The target is FAD assembly factor SdhE from an Oceanospirillaceae bacterium.

Target sequence: MGDGKVLSATELKRQIWHSRRGMLELDVLLEPFARNELANLAGHEQQVYIRLLAHQDPDIFAWLMGNAKCPDQDLASMVERIQHYAASGFST

Starting nanobody (VHH), numbered sequentially along the chain: QVQLVESGGGLVQPGGSLRLSCVASGFTLSPYDIVISGWFRQAPGKEREGLSRILETANDVTSYSDSVKGRFTISRDNAKNTVYLQMNSLKPEDTAVYYCARLVLESGSRELKEYWGQGTQVTVSS

Predicted complex (target, then binder):
């Protein structure tokens, strides 16, 4: 129940590529997370990330900035992971 | 112009507390800018260490290094353009110059800008 099938290396590369949205504000939040954290998540959490990427860029950005309500609890938890990574992952 | 100014440093006994303030001035920010504020420290002969950061969202998202988690708390007061570091249970190992920093990505910009304060000395000594 806690572990789904994890993404293969090829699938991870695909999702990292999909994390580049062409909106720089969103790319700065999503791509580093995908490169550095996505592989470390359980398979079901990886599927939540893939589902997050299926939404429109303005919606994803609004959720990440706390300006709109996420549609469900799994997406809200994923948004929190990405926010915390951004808060912890910027280099000095 | 654009400036970060720390205050609140000083001499304190082990087990004591201090609150550092970082007042920001001269920034013109929009709701679409990505802003991360943080506290760092550097002891003589050591590399600069990141202590705590805050991603400035509507709900503020914070992170802490393991060395200070549970003892230090970052917060901000947006109306005063100020970020705080509450430091409790201070140890001699916390002796350092403490710096605040702000990372800003302006909407539409390709440049992540980094701003630093001048630092405030904290000394923990019996």
């Amino acid at each position: 129940m806690g572990d789904g099938k994890v993404l293969s290396a090829t699938e991870l590369k695909r999702q990292i590529w999909h994390s580049r949205r062409g909106m720089l504000e969103l790319d700065v939040l999503l791509e580093p997370f995908a490169r550095n954290e996505l592989a470390n998540l359980a398979g079901h959490e990886q599927q939540v990330y893939i589902r997050l990427l299926a939404h429109q860029d303005p919606d994803i950005f609004a959720w990440l900035m706390g300006n709109a309500k996420c549609p469900d609890q799994d997406l809200a938890s994923m948004v929190e992971r990405i926010q915390h990574y951004a808060a912890s992952g910027f280099s000095t | 112009q654009v400036q970060l100014v720390e205050s609140g440093g000083g001499l304190v006994q082990p087990g004591g507390s201090l609150r550092l303030s970082c007042v920001a001035s001269g920034f013109t920010l929009s709701p679409y800018d990505i802003v991360i504020s943080g506290w760092f420290r550097q002891a003589p002969g050591k590399e600069r260490e990141g202590l705590s950061r805050i991603l400035e969202t509507a709900n503020d998202v914070t992170s802490y290094s393991d060395s200070v988690k549970g003892r230090f708390t970052i917060s901000r007061d947006n109306a005063k353009n100020t970020v705080y570091l509450q430091m409790n249970s201070l140890k001699p190992e916390d002796t350092a110059v403490y710096y605040c920093a702000r990372l800003v990505l302006e909407s539409g910009s390709r440049e992540l800008k980094e701003y630093w304060g001048q630092g405030t000395q904290v000394t923990v000594s019996s």

All structures and binding outcomes here come from computed models of the complex, not from measurement.

The first step makes the change S109R in the binder's CDR3. For this variant, the predicted strength of binding persists. Serine only grazes the target's L24, and arginine does the same, so the added length and charge appear to find no partner. The starting design remains the parent, the best design so far, on which the next change is made.

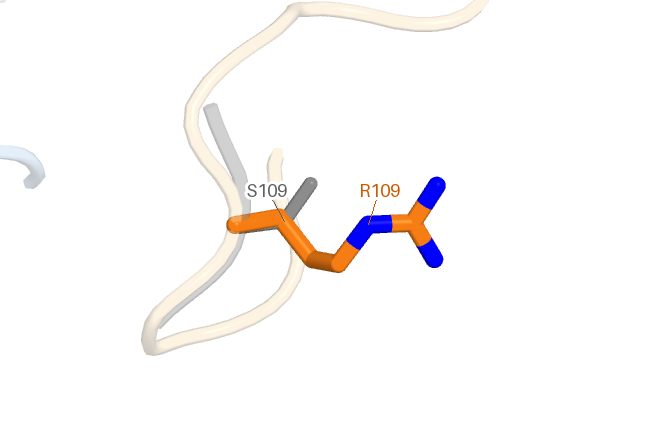
S109R, with no target residue near enough to draw; close-ups show the old side chain in gray, the new one in orange and target residues in blue. Each close-up shows one of several predicted models, with close polar atoms joined by dashes; some don't hold up in repeat predictions, and the text doesn't count them.

The L105V variant, also altered in CDR3, is predicted to bind more strongly than the parent. Leucine and valine both rest against the target's L24, E25 and V28. Since the partners are the same, the shorter, β-branched side chain may simply fit this helical surface better. L105V is carried forward.

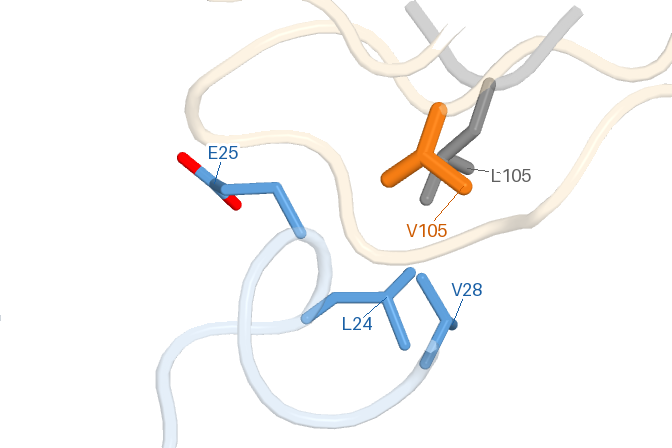
L105V beside target residues L24, E25 and V28.

Following L55H/R110I, modelled affinity decreases sharply relative to the parent. In the parent, L55 of CDR2 packs against the target's Q83, while R110 of CDR3 just brushes the target's L24. The variant cannot be placed on the target with confidence, so its contacts are unknown. Trading a packed leucine for a more polar ring is a plausible cause, but the two changes are not separated. Neither is kept.

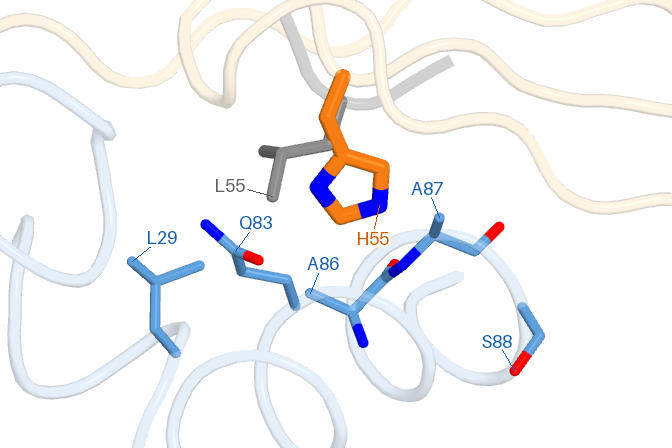
L55H, laid onto the parent's pose, with target residues L29, Q83, A86, A87 and S88.

Given L103V/E106W in CDR3, the variant is expected to surpass the parent in binding. The binder's L103 lies against the target's F90, and its E106 skims the target's E25, whereas neither replacement holds a lasting contact. The backbone hydrogen bond from the binder's G108 to E25 also disappears. These contacts do not explain the gain, and neither change can be credited alone. Both enter the parent.

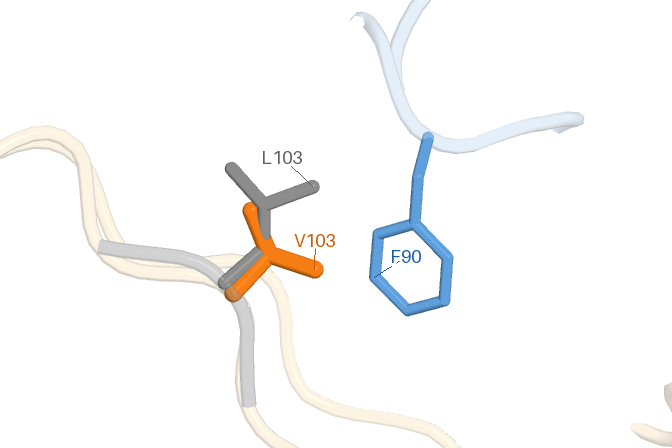
L103V with target residue F90.

For the L112W variant, the predicted strength of binding shrinks greatly. This CDR3 leucine makes only glancing contact with the target's L24 and V28, and tryptophan settles on no target residue. The bulky indole may disturb the loop, even though the binder's G108 regains its hydrogen bond to the target's E25. Leucine stays.

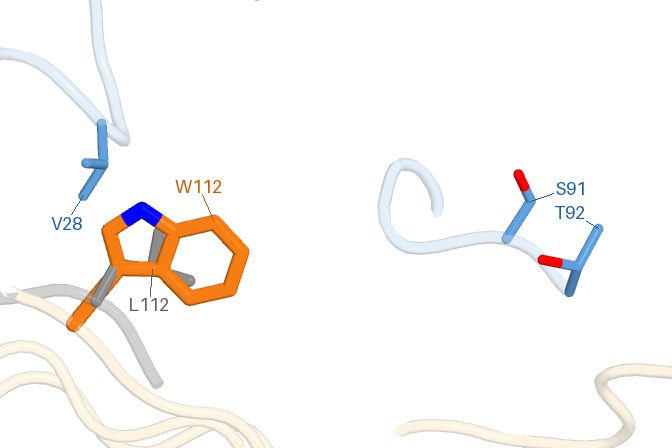
L112W with target residues V28, S91 and T92.

The next step assesses L55N/T62Y in CDR2, and the variant is predicted to bind far less strongly than the parent. The parent's L55 sits against the target's Q83 and A87, and its T62 lightly touches the target's H84 and A87. No reliable arrangement of the complex emerges for the variant. Both polar replacements of L55 thus end alike, suggesting a need for a nonpolar side chain, although each comes with a second change. The pair is discarded.

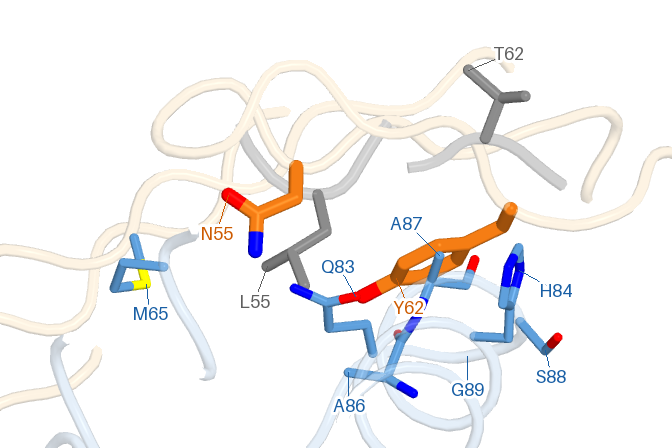
L55N/T62Y, laid onto the parent's pose, with target residues including M65, Q83, H84 and A87.

Computed affinity increases over that of the parent following I36F in CDR1. Isoleucine contacts F90 in a target loop, whereas phenylalanine packs against A86 in a target helix. Alanine's small side chain leaves room on a helix surface, and the flat, nonpolar ring may fill it well. I36F is retained.

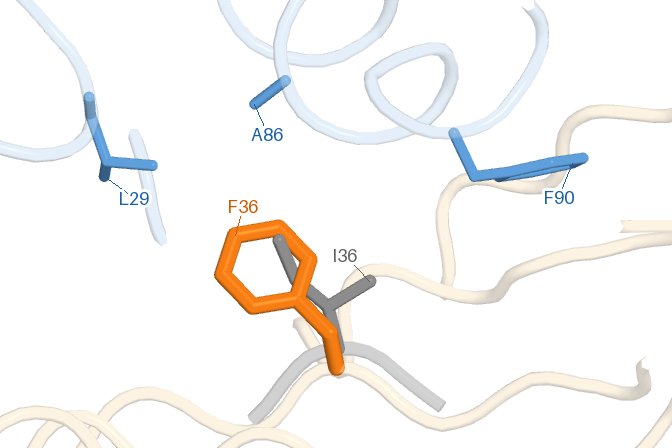
I36F with target residues L29, A86 and F90.

Given L112W again, now alongside F36, the variant is expected to fall short of the parent in binding. Leucine's faint contacts with the target's L24 and V28 give way to an equally faint one with its F90. In neither background does tryptophan find real packing on the target to offset its bulk, which may account for both losses. The change is dropped.

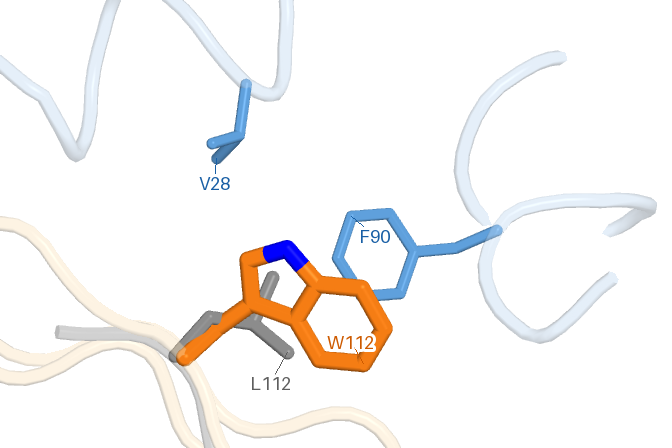
L112W with target residues V28 and F90.

When S109R is repeated on the present parent, the predicted strength of binding persists. Neither serine nor arginine keeps a contact with the target, as would be expected of a position facing solvent. The parent is unchanged.

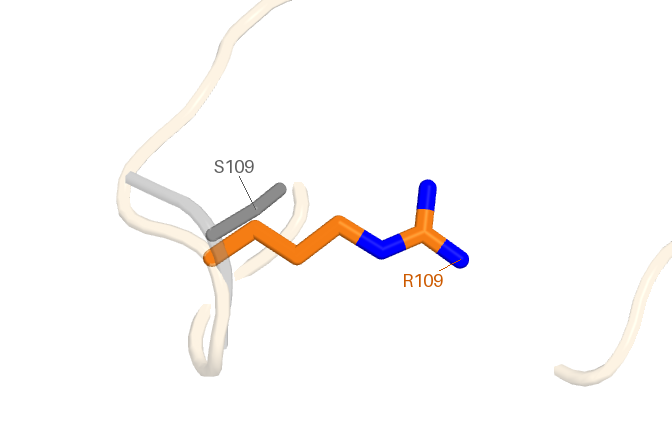
S109R, with no target residue close enough to be shown.

The S107H variant is predicted to bind about as strongly as the parent. This CDR3 serine forms a hydrogen bond to the target's E25; histidine, also a hydrogen-bond donor, preserves the bond and packs against the glutamate as well. Elsewhere, the binder's I34 loses its packing with the target's M65, so gain and loss may cancel. Serine is kept.

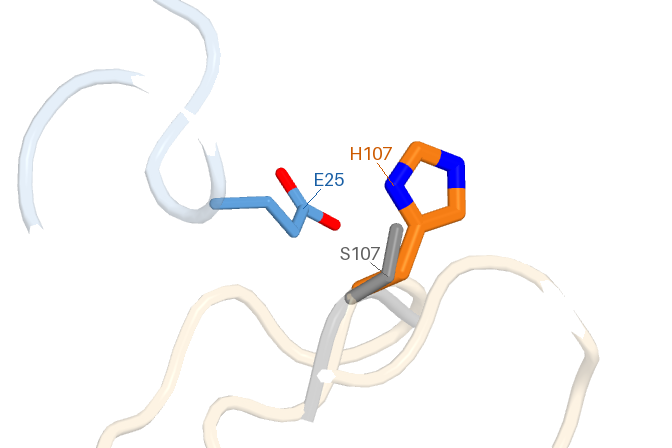
S107H beside target residue E25.

Following V105Q, modelled affinity decreases steeply from that of the parent. Valine covers the target's L24, E25 and V28, but glutamine retains only E25 and V28. A polar amide probably suits this largely nonpolar patch less well than either valine or leucine. The hydrogen bond from the binder's G108 to E25 returns without rescuing the variant, and V105 stays.

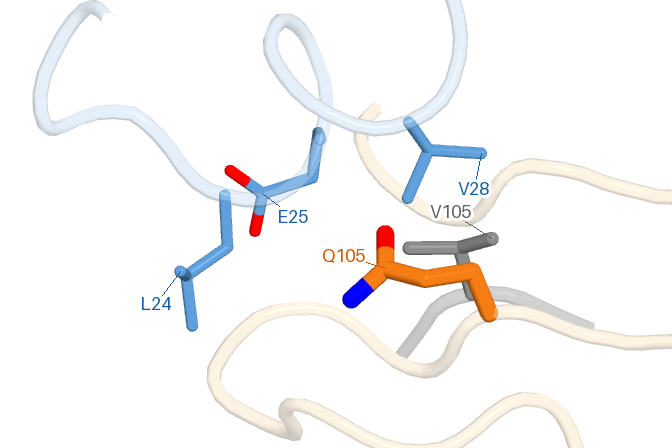
V105Q with target residues L24, E25 and V28.

Given I34G in CDR1, the variant is expected to fall far short of the parent in binding. Isoleucine nestles among the target's E25, L29, F61 and M65, and with glycine the models no longer place the binder convincingly. Removing the side chain probably empties a hydrophobic anchor site and may also loosen the loop. The change is rejected.

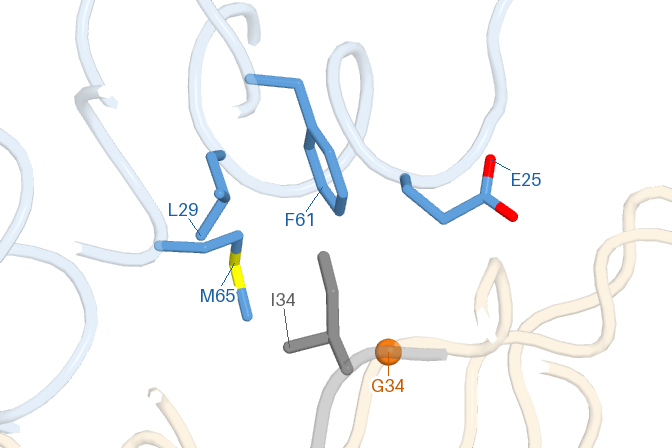
I34G with target residues E25, L29, F61 and M65.

For the S107G variant, the computed strength of binding holds. Glycine lacks the hydroxyl that bonds to the target's E25 and only skirts that residue. Serine, histidine and glycine all fare alike here, which suggests that this hydrogen bond contributes little, perhaps because water competes for it. The parent stands.

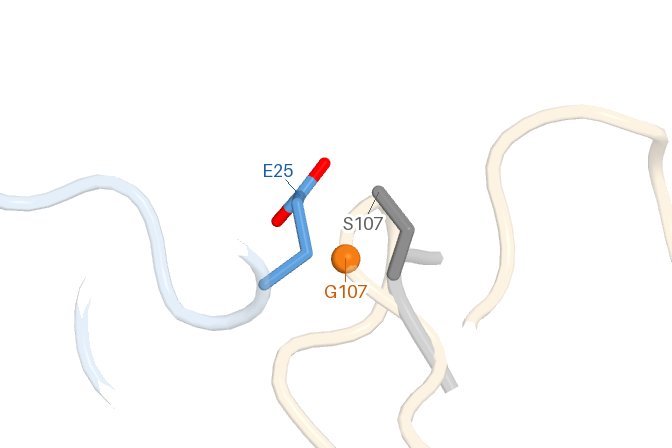
S107G beside target residue E25.

The I34F/E111V variant is predicted to bind less strongly than the parent. Phenylalanine keeps isoleucine's contacts with the target's E25, L29, F61 and M65 and adds V28, against which the binder's L112 now packs too. Position 111 in CDR3 only grazes the target's L24, as either glutamate or valine. Wider contact need not mean a better fit: the ring may crowd the site, though E111V could also be responsible. Both changes are set aside.

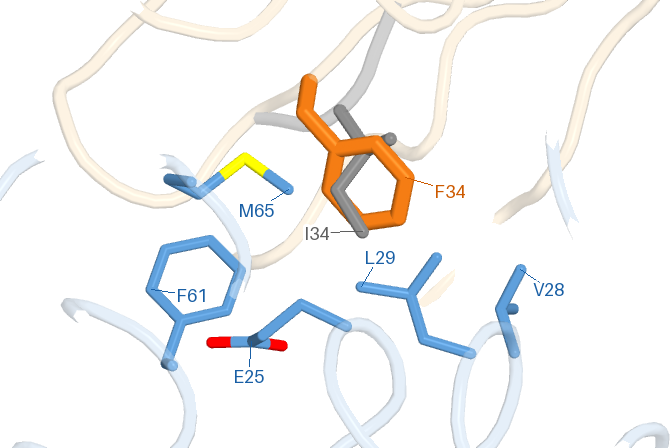
I34F with target residues E25, V28, L29, F61 and M65.

Predicted affinity falls far below that of the parent following D33F in CDR1. Aspartate scarcely reaches the target's M65, and phenylalanine only brushes M65 and F61. Such marginal contacts do not explain the loss; the aspartate may instead help shape the loop that presents the binder's I34. D33 is kept.

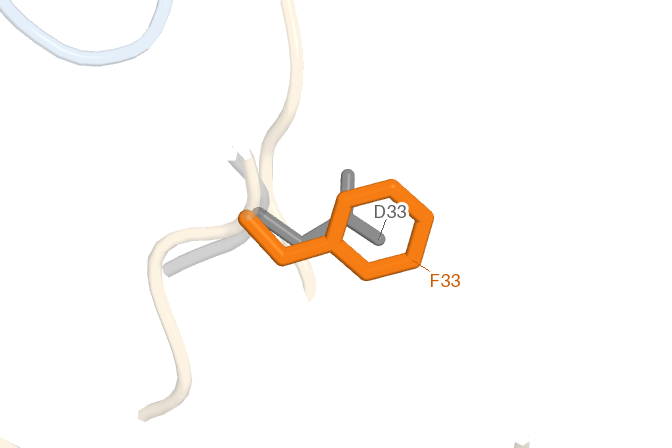
D33F, with no target residue within drawing range.

Given I34L, the variant is expected to surpass the parent in binding. Leucine keeps the target's E25 and L29, gains V28, and no longer packs against F61 or M65. Around it, the binder gains backbone hydrogen bonds from P31 to the target's N67 and from G108 to the target's E25, and its L55 reaches the target's L29. Meanwhile, the binder's V105 leaves V28, and its S107 loses the bond to E25. The same nonpolar volume, branched differently, seems to let all three CDRs settle anew. I34L is carried forward.

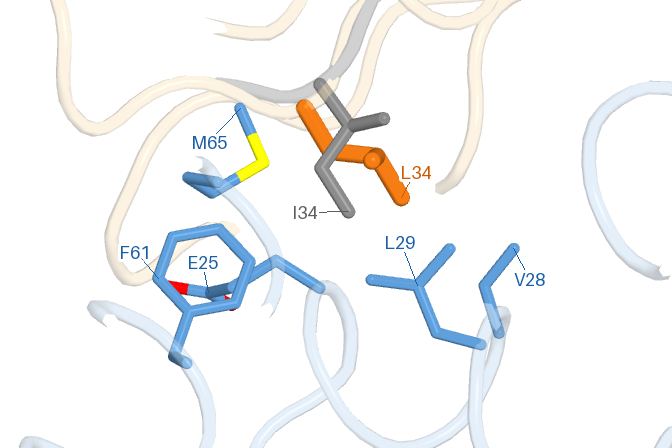
I34L with target residues E25, V28, L29, F61 and M65.

The best design overall carries I34L/I36F/L103V/L105V/E106W. It is predicted to bind far more strongly than the starting nanobody, and its interface is modelled with confidence.

Final sequence: QVQLVESGGGLVQPGGSLRLSCVASGFTLSPYDLVFSGWFRQAPGKEREGLSRILETANDVTSYSDSVKGRFTISRDNAKNTVYLQMNSLKPEDTAVYYCARVVVWSGSRELKEYWGQGTQVTVSS

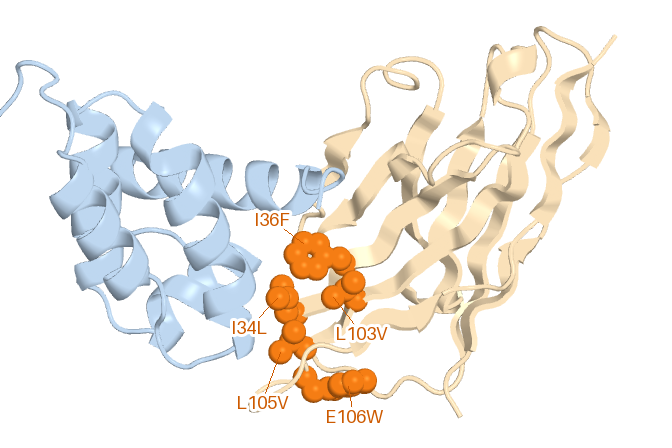
The whole final complex, with the target in pale blue, the binder in pale orange and side chains that differ from the start as orange spheres.

Against this target, the predictions favor nonpolar side chains of well-matched size on the helical surfaces. In the binder, this means leucine at 34 against the target's E25, V28 and L29; phenylalanine at 36 against A86; valine at 105 against L24 and E25; and probably leucine at 55 against L29 and Q83. L103V/E106W is favored as a pair, though neither residue holds a target contact.

Around this core, the binder's P31, A58 and G108 make backbone hydrogen bonds to the target's N67, M65 and E25, respectively, although the G108 bond appears in improved and impaired variants alike. The binder's R53 bonds to the backbone of the target's G89 and lies against F90, while its T57, V61 and S63 cover the target's M65, Q83, H84, A87 and S88. None of these surrounding binder positions is varied in the steps above. Binder positions 107 and 109 tolerate the replacements tried but gain nothing from them.

The predictions disfavor glycine at binder position 34, glutamine at 105, phenylalanine at 33 and tryptophan at 112. With less certainty, because they appear only in paired changes, they also argue against polar residues at 55 and phenylalanine at 34.